Mutating a minibinder against an SMP-30/Gluconolaconase/LRE-like protein

The target is an SMP-30/Gluconolaconase/LRE-like region-containing protein from Actinomycetes.

Target sequence: MRVLLAAMAVLVLFTGTAQAKPRHIEARSPSLHPEGVAWDLSRGQFLVSSLRHGTVSLVGTNGRVRPLVTGTHMVSTFGLQVDGGRLLVAYGDIGFGERSVPGQSGLGIFDLRTGRALKYVDIPNGANDIAVDPRGNAYVTGALGDTIWKVGRDGTVTPFARDSRLGGPSIGNNGIAWDPRGFLVTGHYTDGTLFKVTQNHVEELPAPKLPGADGLTLTPQGLVVVTNGLAAPGRNAVTLLDTRTWQVKSQRDWKTAPTTAARTPHGTYVLSGRVDLLVRGETTDEFSLDR

Starting binder sequence: MEIAEILKEHPEIVKLPFRFILYKIYNQNPDDPERLEIVKELLEILKKMKEAGKIEEGDKEKLDKILRENGFTDEEIEQVEEQLKELLS

Computed backbone of the complex, before any changes:
């Protein structure tokens, strides 16, 4: 009886001190420059993209990095989304990769467990970020065009909404999130307008303009909007919006250009992939995730 | 010659939102060799403006014409020109 109680006391202390997850996660991998991040609940790890290598890597809360999706088909990877046993990856060639495949723009669908490619689907005009509805349809922003694309579970691509307000001379519709009330939210990167989007319908939300709006992440506390100044007059910041009023609940400045965030059971982590260096033609092996 | 290699020859221009503008034009039909020639023509105009330190009227007219012919609206052309003025100042 006394030995069992002592062993249980030691286990409780050990598990109690090991339950806290770090607020700041430093990771290293050769010149990865991740732009997209998602949470893999089945592994309790992050998934990160690579602008340089066109891969997807697993990142532990301890910062250890290992490959999941490898190979040379995708020049650069951007937005990531998990849908059950599927990993969805926006990919393309906009000049950041080690290789070049002119005009490449698409959605890759992978087995989450193995990292094996199940399907590649062409997406016009600069596939960038992904939302998924409860039926498993993917919605992909065409960041260099004026269209949000719908990809059914069978891989069929159709325009979901086309509107000039989603486009522009540079990056337009960029981040995207599924609201469980049955609609999409997307942000215009350059001018910072947020839109509610349903089939063939685009409506401006009564949110303040957030120039540099990149990743959008829906959380129980509201919509997390990550902004940066990488190619727009945006602040490096993370803004939380109320999803009933679309007004600002909070805003935090960021030291380096954040691109997006992932909701986890441990909080919402913001990705800093040092894309600011890559835009200047520089590289680093270091990136971070912060809550 | 691939677009990425051509753009590497002009790092002073491509480090701005102009990378995305050039890729937007190129990606309209990347199998068409004319797309790359249009990108090269735009780069020459942008390089000339950068070297001059200002937007000359003749170069502005050439830029606007190419952008309009490639699907840019008058509002988008004005946005590009404003971004270019910021680069040159």

Every structure and change in binding described here is a computed prediction, not a measurement.

Is P17H deleterious to binding, given that the binder's Pro17, in helix 2, only grazes target Ser170 and Ala231? Yes, it is predicted to be deleterious, and the starting design remains the running best. The candidate cannot be placed reliably on the target. Proline's compact, rigid ring may suit this spot better than a larger side chain.

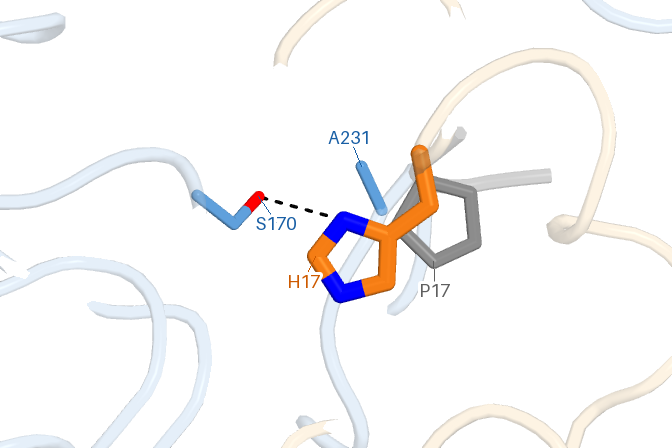
P17H beside target Ser170 and Ala231, with the old side chain gray, the new one orange and target residues blue. Dashes in these pictures mark polar contacts in a single prediction; the discussion ignores those that don't recur across predictions.

Should F72R, which replaces a binder loop phenylalanine resting on target Pro169, bind worse than the running best? Yes, it is expected to bind worse and is set aside. No dependable binding arrangement emerges, possibly because charged arginine is a poor substitute for an aromatic ring against nonpolar proline.

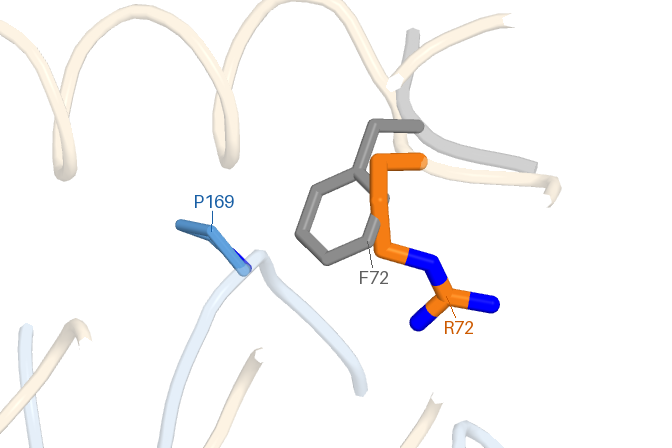
F72R near target Pro169, with the candidate laid onto the earlier design's pose.

Val80, in binder helix 5, also touches target Pro169. Is binding increased, decreased or unchanged by V80M? Predicted binding is essentially unchanged, so the running best stands. Methionine keeps the Pro169 contact, while binder Phe20 loses target Ser170 and binder Pro30 loses target Gly103. Either nonpolar side chain seems adequate here.

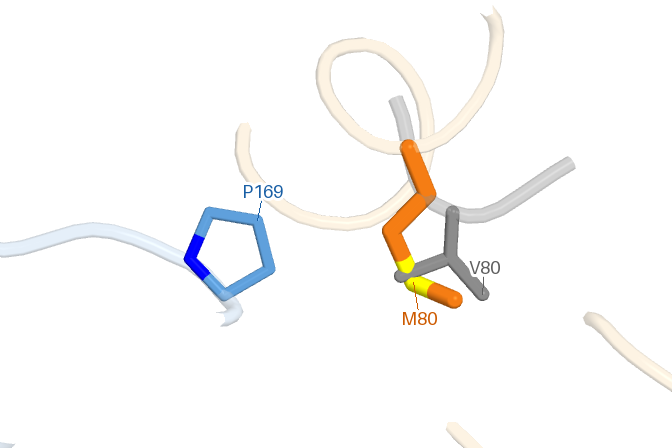
V80M beside target Pro169.

What verdict would you give E76M, where the glutamate in binder helix 5 lies against target Gly168 and Pro169? Favourable: predicted binding rises sharply, and this candidate becomes the running best. Met76 touches the same two residues. Elsewhere, binder Lys24 gains a hydrogen bond to the backbone of target Leu144 and a contact with Pro169, while binder Phe20 loses Leu144. Methionine probably suits this uncharged loop because it avoids the cost of partly burying a carboxylate, and it may also let Lys24 settle against the target.

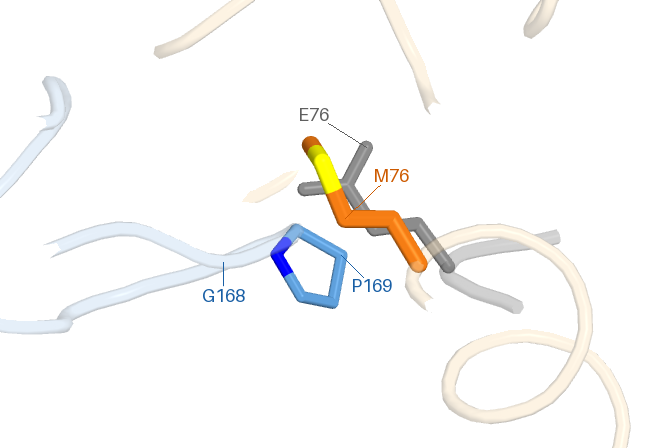
E76M beside target Gly168 and Pro169.

Tyr23, in binder helix 2, covers target Ile94 and Gly95. Does Y23G harm binding? Yes, the predicted harm is large, and tyrosine stays. The modelled complex becomes uncertain. Glycine removes the whole aromatic surface and tends to loosen helices, and either effect could contribute.

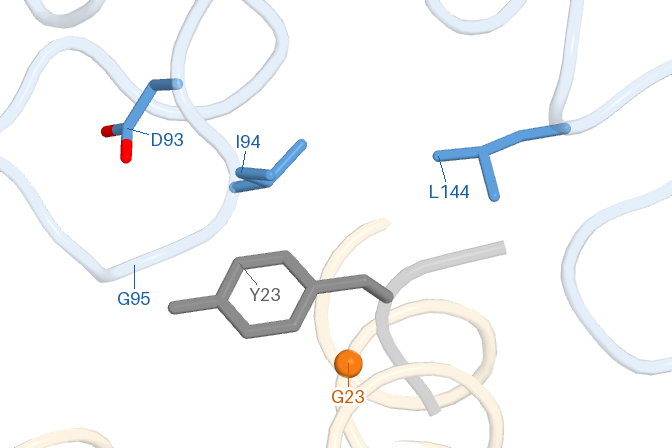
Y23G with target Asp93, Ile94, Gly95 and Leu144.

Would you expect P30F, at a binder loop proline that meets target Pro102 and Gly103, to bind worse than the running best? Yes, far worse in the prediction, so it is dropped. Phe30 touches only Gly103, and binder Phe20 loses target Ser170. Proline may shape the loop for a close fit that a bulky ring cannot reproduce.

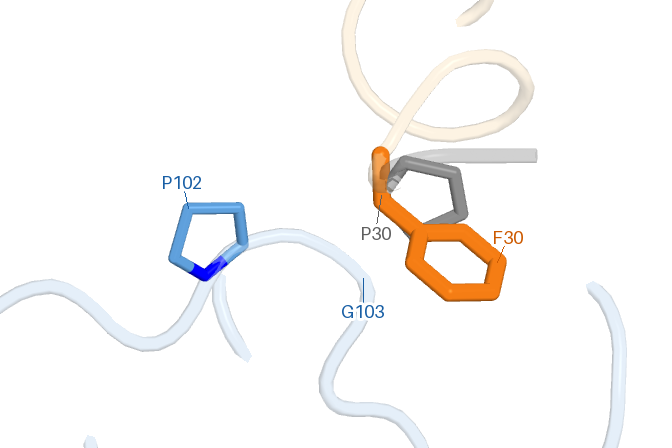
P30F beside target Pro102 and Gly103.

Phe20, in binder helix 2, nestles among target Ile94, Phe96, Ser170, Ile171 and Ala231. Does F20Q increase binding, decrease it or leave it unchanged? Computed binding is greatly decreased, and phenylalanine is retained. Gln20 keeps Ile94 and Ile171 and hydrogen-bonds to the Ile94 backbone, but loses the other partners. Binder Arg19 gains contact with target Gly95, and binder Asn27 bonds to the backbone of target Gly103. These additions apparently cannot replace an aromatic ring in a largely hydrophobic patch.

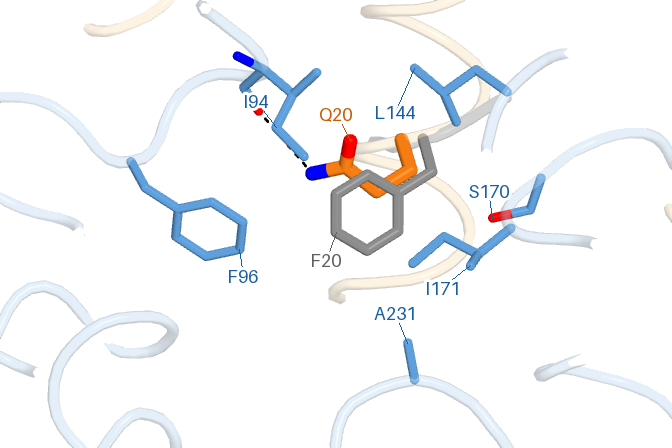
F20Q among target Ile94, Phe96, Leu144, Ser170, Ile171 and Ala231.

What is your verdict on Y26W, where the tyrosine in binder helix 2 leans on target Pro102? Unfavourable: predicted binding goes down, and the running best holds. Trp26 still touches Pro102, so the contacts do not explain the loss.

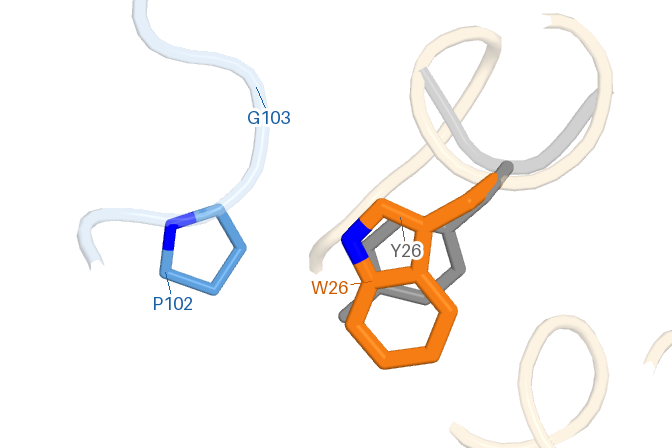
Y26W beside target Pro102 and Gly103.

Asn27, in binder helix 2, lightly brushes target Asp93, Ile94, Gly103 and Leu144. Is N27Q deleterious? Yes, it is predicted to weaken binding and is not kept. The longer amide skims the same residues plus target Gln104, Asn125 and Gly126. It makes no firm contact, and the cause of the decline is unclear.

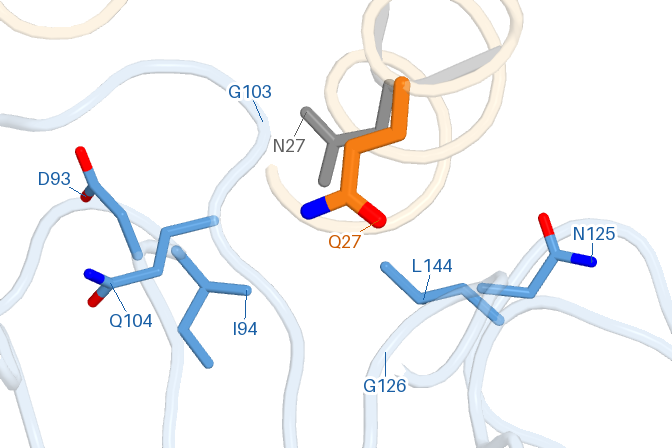
N27Q with target Asp93, Ile94, Gly103, Gln104, Asn125, Gly126 and Leu144.

Arg19, in binder helix 2, hydrogen-bonds to the backbone of target Gly95. Should the R19K candidate bind worse than the running best? No, it is predicted to bind better, and R19K is carried forward alongside E76M. Lys19 preserves the hydrogen bond and also lies snugly against Gly95. The smaller side chain may fit this loop more closely while still offering a positively charged donor.

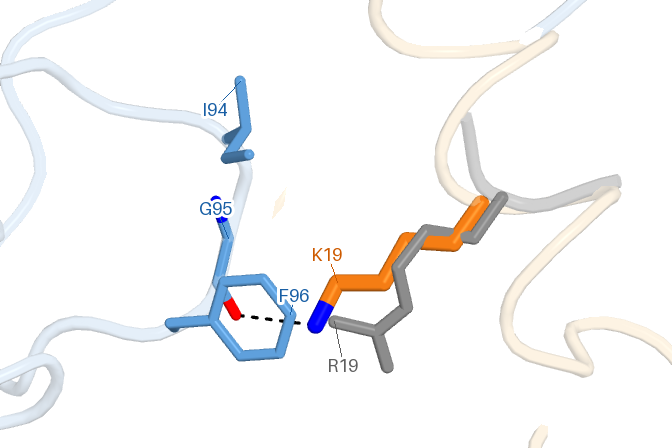
R19K beside target Ile94, Gly95 and Phe96.

How would you classify binding after I21T, which replaces an isoleucine in binder helix 2 that touches target Pro169: increased, decreased or unchanged? Increased, according to the prediction, so I21T joins the running best. Thr21 hydrogen-bonds to the Pro169 backbone, and the backbone of binder Pro17 gains a hydrogen bond to target Ser170. A small side chain with a hydroxyl likely satisfies a backbone group that isoleucine could not.

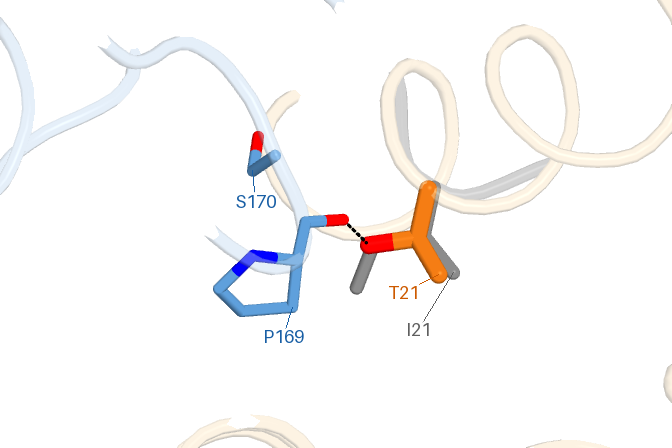
I21T beside target Pro169 and Ser170.

Leu16, in binder helix 2, sits against target Leu230, Ala231 and Val279. How would you judge L16Y? Neutral: predicted binding is about flat, and leucine stays. Tyr16 trades Leu230 for target Phe96 and keeps the other two. Binder Lys19 loses both its interactions with target Gly95, and binder Pro30 loses target Gly103. The new aromatic contact may roughly offset these losses.

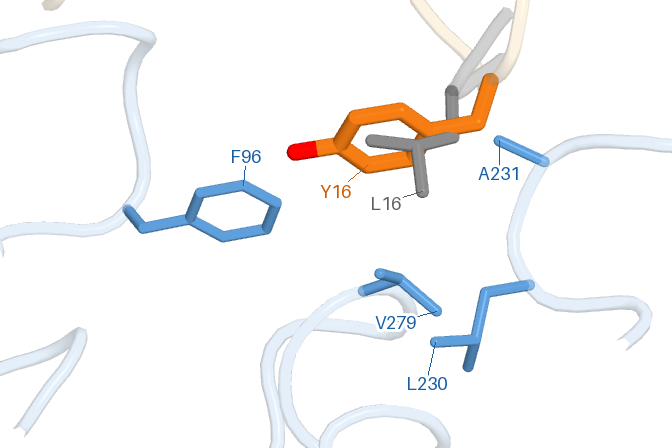
L16Y with target Phe96, Leu230, Ala231 and Val279.

Is K19L deleterious, given that binder Lys19 touches target Gly95 and bonds to its backbone? Yes, severely so in the prediction, and lysine remains. Leu19 finds no stable target contact, and the binder shifts position. Arginine and lysine can both donate a side-chain hydrogen bond here, and leucine's inability to do so plausibly contributes.

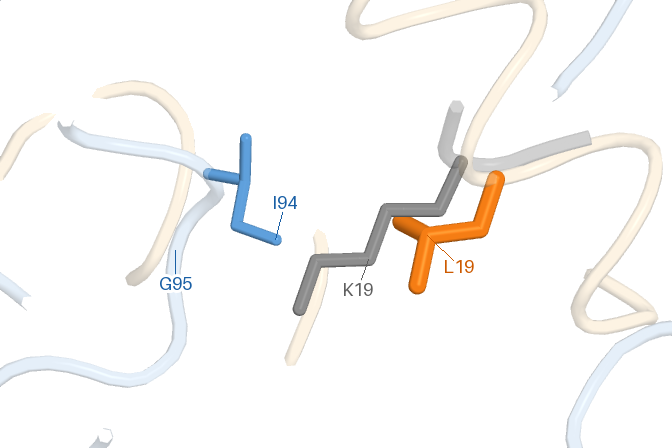
K19L beside target Ile94 and Gly95.

Binder Pro17 now rests on target Ala231 and bonds through its own backbone to target Ser170. Should P17E bind worse than the running best? Yes, it is expected to bind far worse and is discarded. No trustworthy placement on the target results. As with histidine, losing the compact ring may disturb the local fit, and the added charge could be a further burden.

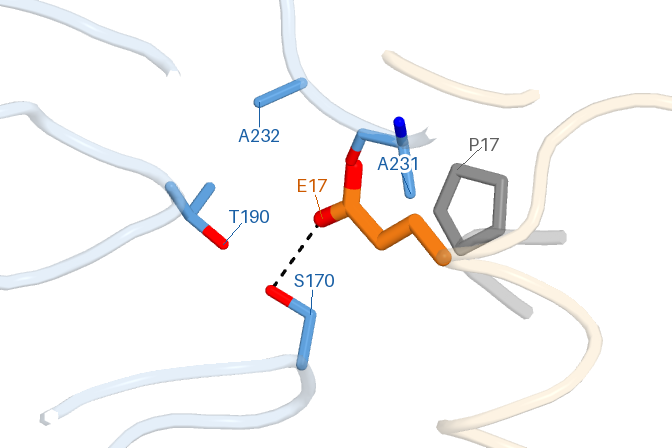
P17E with target Ser170, Thr190, Ala231 and Ala232.

Binder Asn27 still only skims target Asp93, Ile94, Gly103 and Leu144. Does N27M raise binding, lower it or leave it unchanged? Modelled binding is about unchanged, so asparagine stays. Met27 settles against Gly103, and binder Lys24 gains packing against target Gly168, but the extra contacts bring no evident benefit.

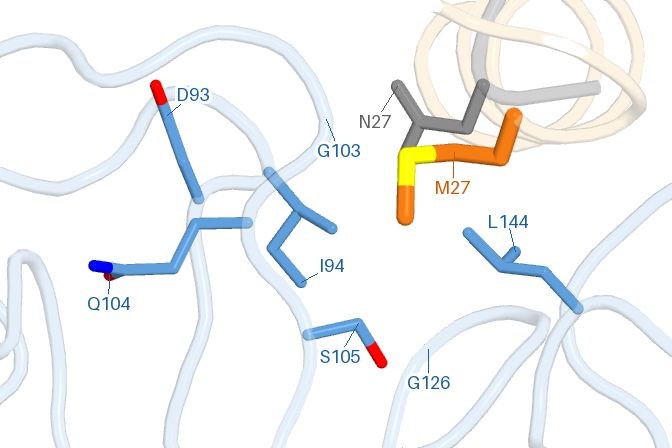
N27M with target Asp93, Ile94, Gly103, Gln104, Ser105, Gly126 and Leu144.

The overall best is R19K+I21T+E76M, which has a confidently modelled interface and is predicted to bind far better than the starting design.

Final binder sequence: MEIAEILKEHPEIVKLPFKFTLYKIYNQNPDDPERLEIVKELLEILKKMKEAGKIEEGDKEKLDKILRENGFTDEMIEQVEEQLKELLS

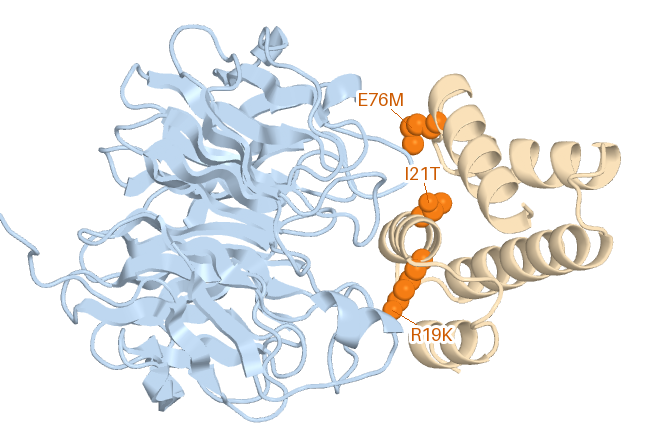
The whole final complex, with the target pale blue, the binder pale orange and the side chains of R19K+I21T+E76M as orange spheres.

The predictions favour a binder that covers the target's loops with nonpolar side chains and hydrogen-bonds to their backbone. Binder helix 2 carries most of the interface. It wants aromatic Phe20 and Tyr23 around target Ile94, compact Pro17 by target Ser170 and Ala231, and tyrosine over tryptophan at position 26. Its favoured donors are Lys19 for target Gly95 and Thr21 for target Pro169, while Lys24, never mutated, bonds to target Leu144 and Gly168. Beyond that helix, binder Pro30 suits target Pro102 and Gly103, and nonpolar binder Phe72 and Met76 suit target Pro169.

In the binder, the predictions argue against arginine at 72, glutamate at 76, leucine at 19 and glutamine at 27, and against giving up the rings at 17, 20, 23 or 30. Tyrosine at 16 and methionine at 27 or 80 are tolerated, but the extra bulk brings no predicted gain.